Client: The target is the surface-adhesin protein E-like domain-containing protein from Moraxella caviae.

Target sequence: MKKRKNLRGDTMKIKSLAVLLCGTFLCSNLAQATTWVKLHELSNSDKNIYIEKDNIKKYYFNSGKSNEYYYTTWVMEEYTKEQKSPVTGQPYRYETTNYYFDCENKRYTLDAVYYFNETLDKYVDGGEWEISADSSEDWWEAKEDAPVRLQLLIGCLAGVAKFELD

Starting binder: MPSPLERLRRDPLGEHRPFFPSDEERRRYIDELADVIFPEFGDAIAALIGGPGARERAREAIRRQLEAIYA

The predicted pose of the binder on its target:
């Protein structure tokens, strides 16, 4: 999946935004491959979980404070059985999500979810929305026993390795 | 008693800190835990960040996080 210049939905409702995104990227697709790194520790017989290579980023809030940032990355889930999209009911097997990880407070949020069928080139639907660092309604606790806690750990360790060790 | 890796999976940010009778025992525990974690997550972290020295940076990030957790 490429080119996340990206439709921005303003609502939490998942609507038919995927058509616009597919039209933007599929018509001009170059042979630049997105590489997915499998997270074996989070993968099981129901699904495989991946994070996008080389795409861990710092996201800074508009407050201008240089020490207030989150790490952000794309996570892809590959289901072993077909799923039904919560947006349209259409079949899909691949789900990509752009996560934001608050390592200090053990919280996460997301601003985009996209669904694909058969391959990551067969875009089905999805949604985007704006997030706020100051809104508790947009952030969830990465609970101790939840799989997302390990996604947060890996994203945070990768962020430290990329940005904080020099 | 769960393994160090199972403990990290359940408390990845160090909410359940063991008692350490000395700094030497703390450092030894961190070193042992890093040696368990690096084979499991280090390749994934290195692949995510890419570039020269990615494996060494992944190992150092794991150690730094463990030192922060078990300070």
């Amino acid at each position: 999946m490429k080119k996340r210049k990206n439709l921005r939905g303003d609502t939490m409702k998942i609507k038919s935004l995927a058509v616009l995104l597919c039209g933007t990227f599929l018509c001009s697709n170059l042979a630049q491959a997105t590489t997915w790194v499998k997270l074996h520790e989070l993968s099981n017989s129901d699904k495989n979980i991946y994070i996008e290579k080389d795409n861990i980023k710092k996201y800074y809030f508009n407050s201008g404070k240089s020490n207030e940032y989150y790490y952000t990355t794309w996570v892809m889930e590959e289901y072993t059985k077909e799923q039904k999209s919560p947006v349209t009911g259409q079949p899909y097997r691949y789900e990509t999500t752009n996560y934001y990880f608050d390592c200090e407070n053990k919280r996460y949020t997301l601003d985009a979810v996209y669904y694909f069928n058969e391959t990551l080139d067969k875009y089905v639907d999805g949604g985007e929305w704006e997030i706020s660092a100051d809104s508790s309604e947009d952030w969830w606790e990465a609970k101790e026993d939840a799989p997302v806690r390990l996604q947060l750990l890996i994203g945070c360790l990768a962020g430290v390795a990329k940005f904080e060790l020099d | 008693m769960p393994s160090p890796l199972e403990r990290l999976r359940r408390d990845p940010l160090g909410e359940h800190r063991p008692f350490f009778p000395s700094d030497e025992e703390r450092r030894r525990y961190i070193d042992e835990l890093a040696d368990v974690i690096f084979p499991e997550f280090g390749d994934a972290i290195a692949a995510l960040i890419g570039g020269p020295g990615a494996r060494e940076r992944a190992r150092e990030a794991i150690r730094r996080q463990l030192e922060a957790i078990y300070a």

Consultant: All structures and outcomes here are computed predictions rather than measurements, and real binding may differ.

Client: How does the binder fare with R10→E + I45→L?

Consultant: It scores below the start. Binder R10 originally grazes target E144, while I45, in helix 2, rests against target L157 and A158. The variant cannot be placed reliably, so neither substitution can be singled out.

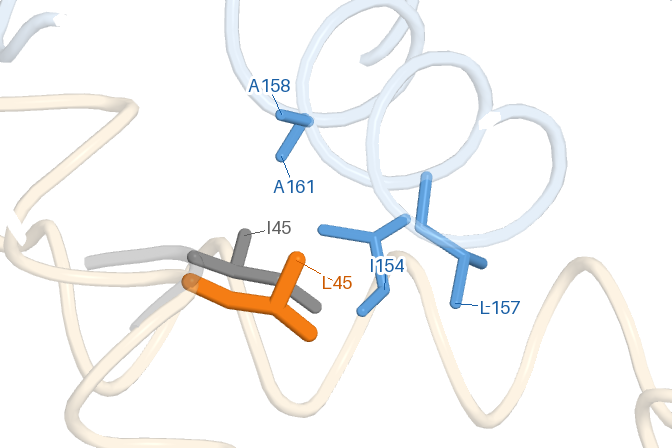
I45→L near target I154, L157, A158 and A161, with the old side chain gray, the new one orange and target residues blue. These views use one predicted model apiece and draw its polar contacts as dashes; the text follows the consensus of the predictions, so the two can differ.

Client: What about E15→G + L48→F?

Consultant: That design scores far below the start. The binder's loop residue E15 has a salt bridge to target R149, and L48 nestles among target V37, I51, I56 and A158. The new pose is uncertain, but glycine cannot keep the bridge, and phenylalanine may be too bulky.

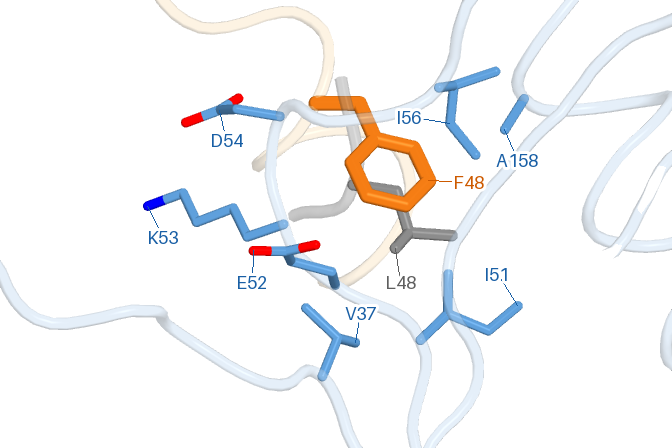
L48→F overlaid on the earlier pose, with target V37, I51, D54, I56 and A158.

Client: And E15→D + Q65→L?

Consultant: It scores far above the start and becomes the current lead. The shorter D15 forms salt bridges with both target K106 and R149, where E15 bridges only R149. In helix 3, L65 meets target L157 as glutamine does, but offers a better hydrophobic match. Either substitution could explain the gain.

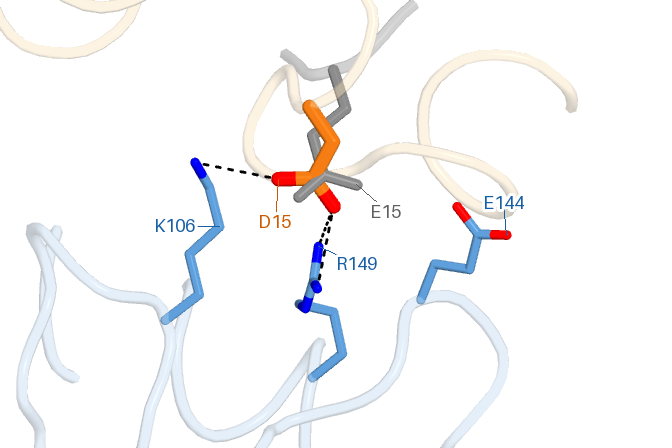
E15→D beside target K106, E144 and R149.

Client: What does I49→R do on that background?

Consultant: The score falls far below the current lead. Binder I49 lies against target A158, A161 and K162. No dependable pose emerges with arginine, whose charge plausibly suits neither the alanines nor the lysine.

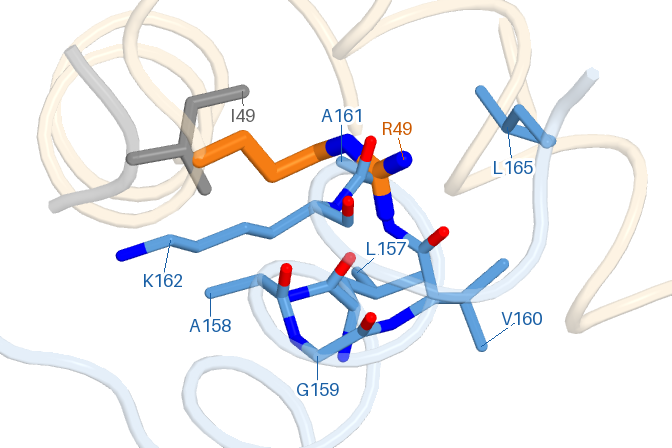
I49→R overlaid on the earlier pose, with target A158, A161 and K162.

Client: How about L13→R?

Consultant: It also scores far below. The binder's loop leucine fits among target K106, R149, L152 and L153. The variant's placement is unclear, but arginine would probably bring like charges together and spoil the leucine contacts.

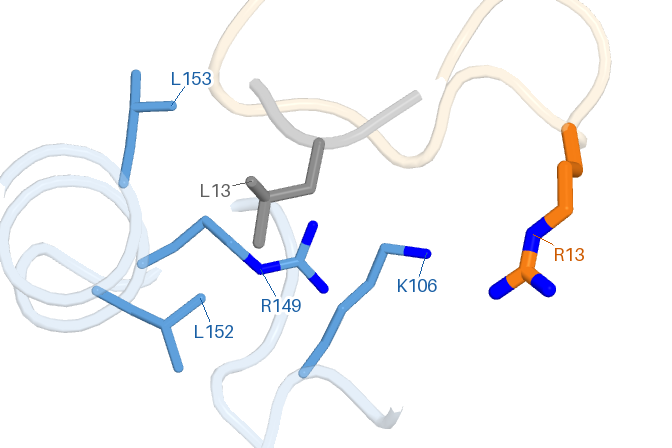
L13→R overlaid on the earlier pose, with target K106, R149, L152 and L153.

Client: And E60→R?

Consultant: This design scores above the current lead and replaces it. In helix 3, R60 keeps the contact with target L165 and adds a hydrogen bond to its backbone, a likely benefit of arginine's donor groups. Elsewhere, binder R9 gains a hydrogen bond to the backbone of target E41, and binder D11 a salt bridge to target R149.

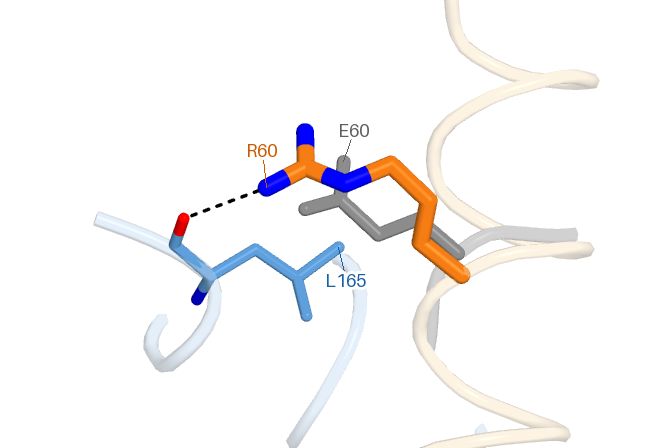
E60→R beside target L165.

Client: What happens with I62→W?

Consultant: It scores far below the current lead. Binder I62 touches target L157, and tryptophan reaches L153 too. However, binder R60 loses its hydrogen bond to target L165, and binder R64 its contact with target V160, suggesting that the large ring displaces helix 3.

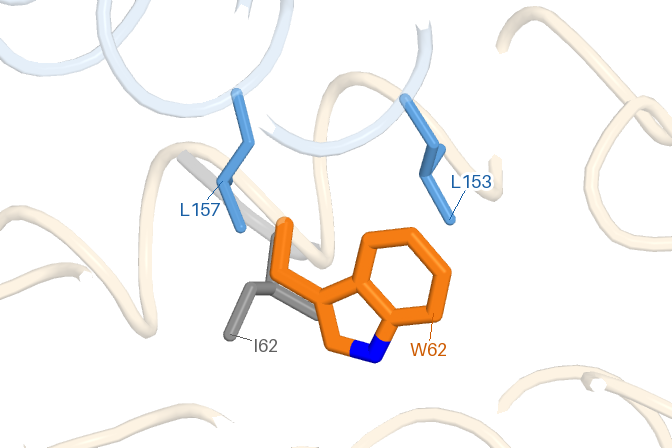
I62→W beside target L153 and L157.

Client: And I49→Y + R57→A?

Consultant: The pair scores far below the current lead. Y49 keeps target A161 and K162 but loses A158, while A57 only skims target L165, which R57 lies against. A poorly fitting ring, a shortened side chain or both may be responsible.

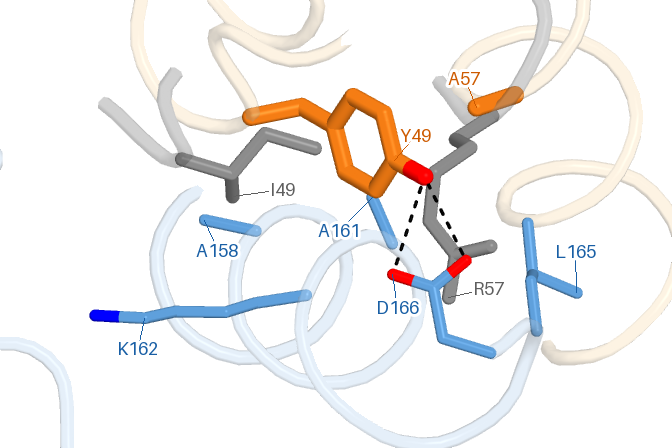
I49→Y + R57→A with target A158, A161, K162 and L165.

Client: How does F41→M + R57→K compare?

Consultant: Its score is below the current lead's. In helix 2, binder F41 contacts target E41 and I154, whereas methionine contacts L153 and I154. K57 stays against target L165. The ring may cover this patch better, though its effect is not isolated.

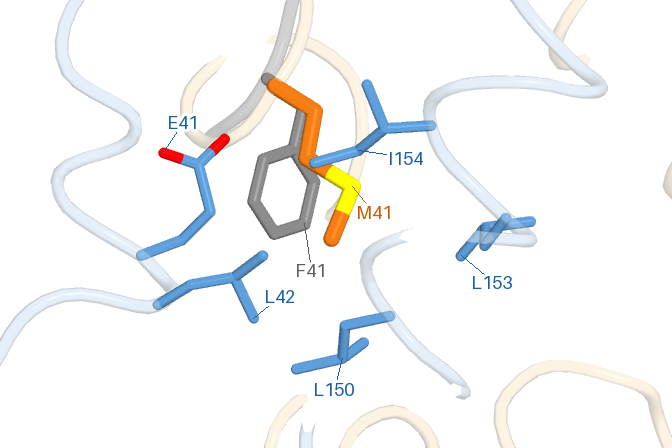
F41→M among target E41, L42, L150, L153 and I154.

Client: What about R60→E + A61→D?

Consultant: That scores far below the current lead. The binder shifts, E60 loses steady contact with the target, and D61 merely brushes target L165. The original A61 sits against target V160 and A161, a nonpolar spot where burying a carboxylate is probably costly.

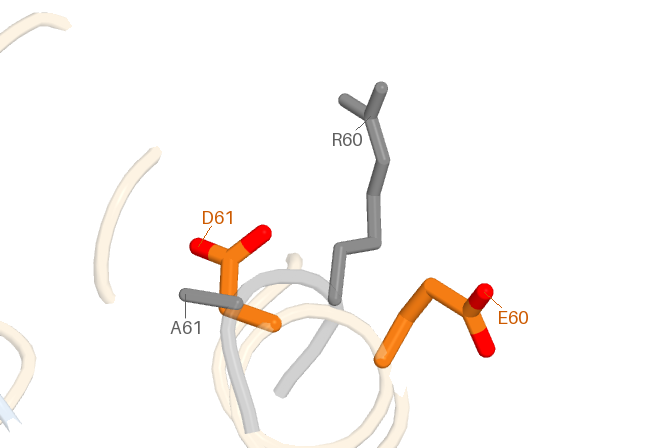
R60→E + A61→D, with the old binder overlaid on the new pose and no target residue near enough to draw.

Client: And D15→V + R64→Q?

Consultant: This one scores below the current lead. V15 still touches target K106 and R149 but cannot form aspartate's salt bridges, which may explain the drop. Q64 preserves the hydrogen bond to the backbone of target E164, although binder R60 loses its bond to target L165.

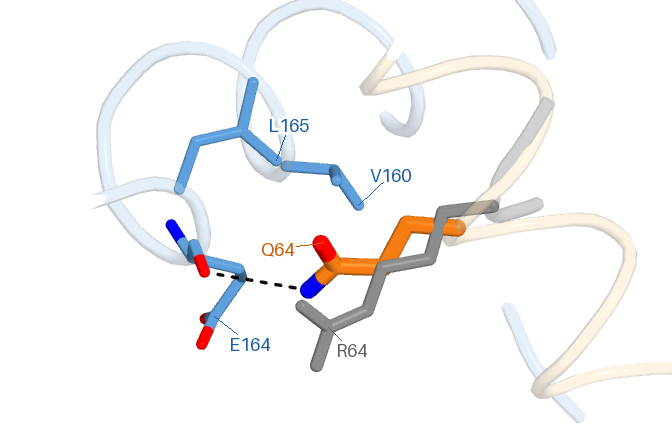
R64→Q beside target V160, E164 and L165.

Client: What comes of R9→Y + R64→K?

Consultant: It scores above the current lead, and both substitutions carry forward. In helix 1, Y9 trades arginine's salt bridge and hydrogen bond with target E41 for contact with target L150. K64 retains arginine's contacts with target V160 and E164. The new hydrophobic contact may help, but the credit cannot be divided.

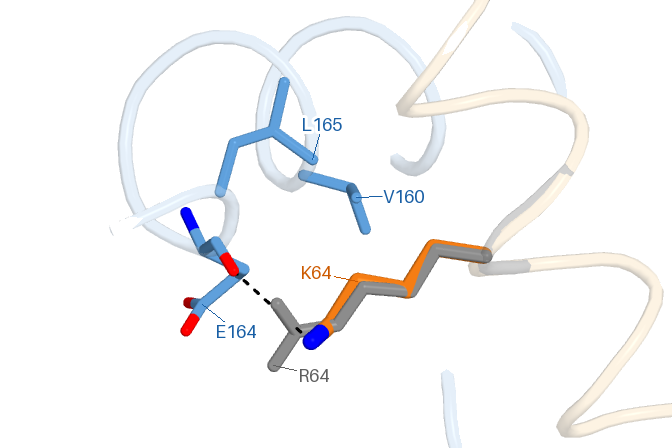
R64→K with target V160, E164 and L165, the old binder overlaid on the new pose.

Client: And L13→Q + L48→I?

Consultant: The design scores far below the current lead. The pose moves, and Q13 loses leucine's hold on target K106, R149, L152 and L153, perhaps because it is too polar. I48 stays against target V37, I51 and A158 but lacks the backbone hydrogen bond with target D54.

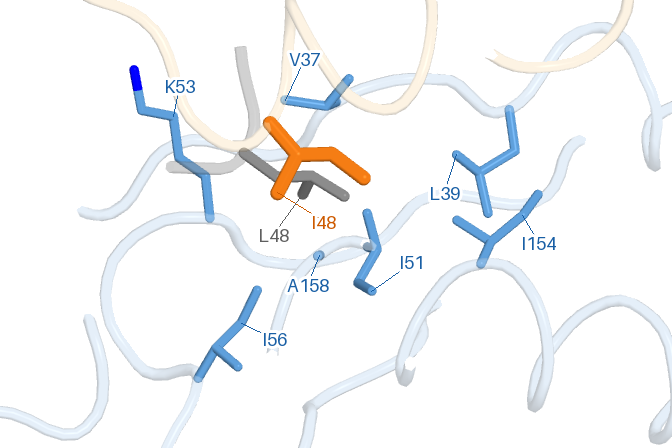
L48→I among target V37, I51, K53 and A158.

Client: How about D11→Y + R55→Q?

Consultant: Together they score far below the current lead. In the binder's loop, Y11 gives up the salt bridge to target R149 and only grazes target E144. Binder position 55 makes no lasting target contact either way, so the lost bridge seems the likelier cause.

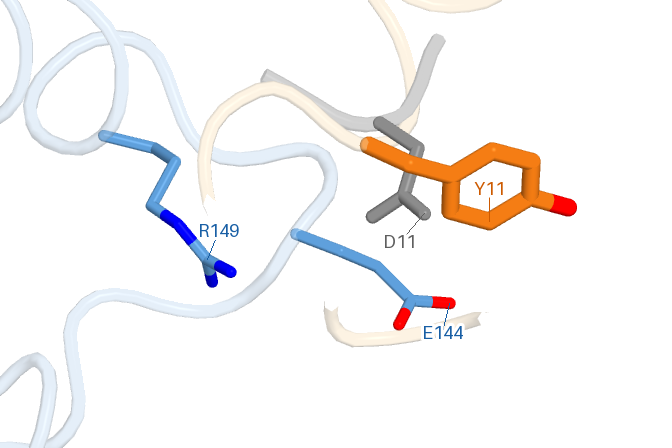
D11→Y beside target E144 and R149.

Client: And D11→N alone?

Consultant: It scores below the current lead. Asparagine hydrogen-bonds to target E144 and R149 in place of the salt bridge. Nearby, binder L13 loses target R149 and L152, and binder D15 loses its bridge to target K106. Since the shape changes little, the negative charge appears to matter.

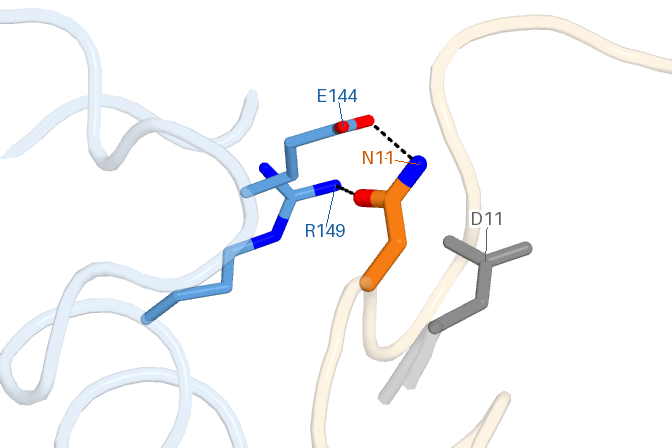
D11→N beside target E144 and R149.

Client: What about L13→A + R60→E?

Consultant: The score lands far below the current lead. The binder repositions, and A13, probably too short to fill leucine's place, has no stable target contact. E60 touches target L165 without arginine's hydrogen bond, and binder G14 and D15 lose their bonds to target K106.

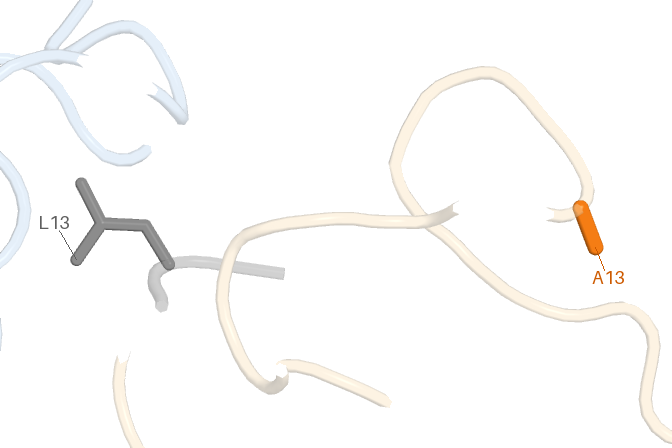
L13→A, with the old binder overlaid on the new pose and no target residue near enough to draw.

Client: Which design is best overall?

Consultant: The one with R9→Y + E15→D + E60→R + R64→K + Q65→L. It scores far above the start, with a confidently predicted interface.

Final binder: MPSPLERLYRDPLGDHRPFFPSDEERRRYIDELADVIFPEFGDAIAALIGGPGARERARRAIRKLLEAIYA

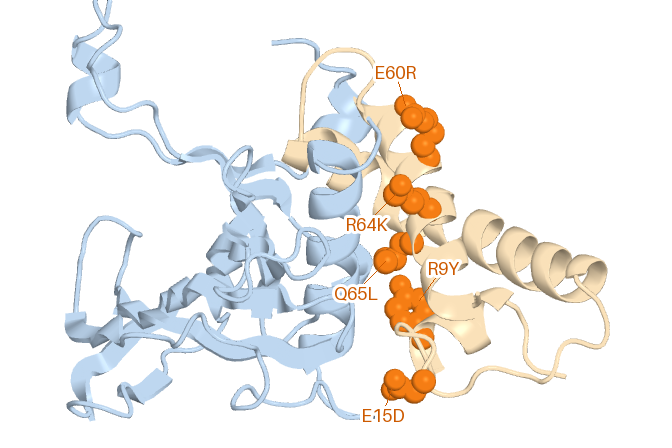
The final complex, with the target pale blue, the binder pale orange and side chains that differ from the start as orange spheres.

Client: So what does this target want from a binder?

Consultant: The predictions favor a binder loop with leucine at 13 against target L152 and L153, flanked by aspartates at 11 and 15 that pair with target R149 and K106.

They also favor a fitted hydrophobic face. Binder Y9 meets target L150, binder F41 covers target L42 and I154, and binder L48 sits by target V37 and I51. The binder's I45, I49, A61, I62 and L65 line the target helix from L157 to A161. Alongside, long basic side chains at binder 57, 60 and 64 hydrogen-bond to the target backbone at A161, L165 and E164.

They disfavor polar or small residues at binder 13, loss of negative charge at 11 or 15, arginine at 49, large rings at 48, 49 or 62, and acids at 60 or 61. Several of these preferences rest on paired substitutions, so the clearest evidence is at 11, 13, 49, 60 and 62, each of which is also changed alone.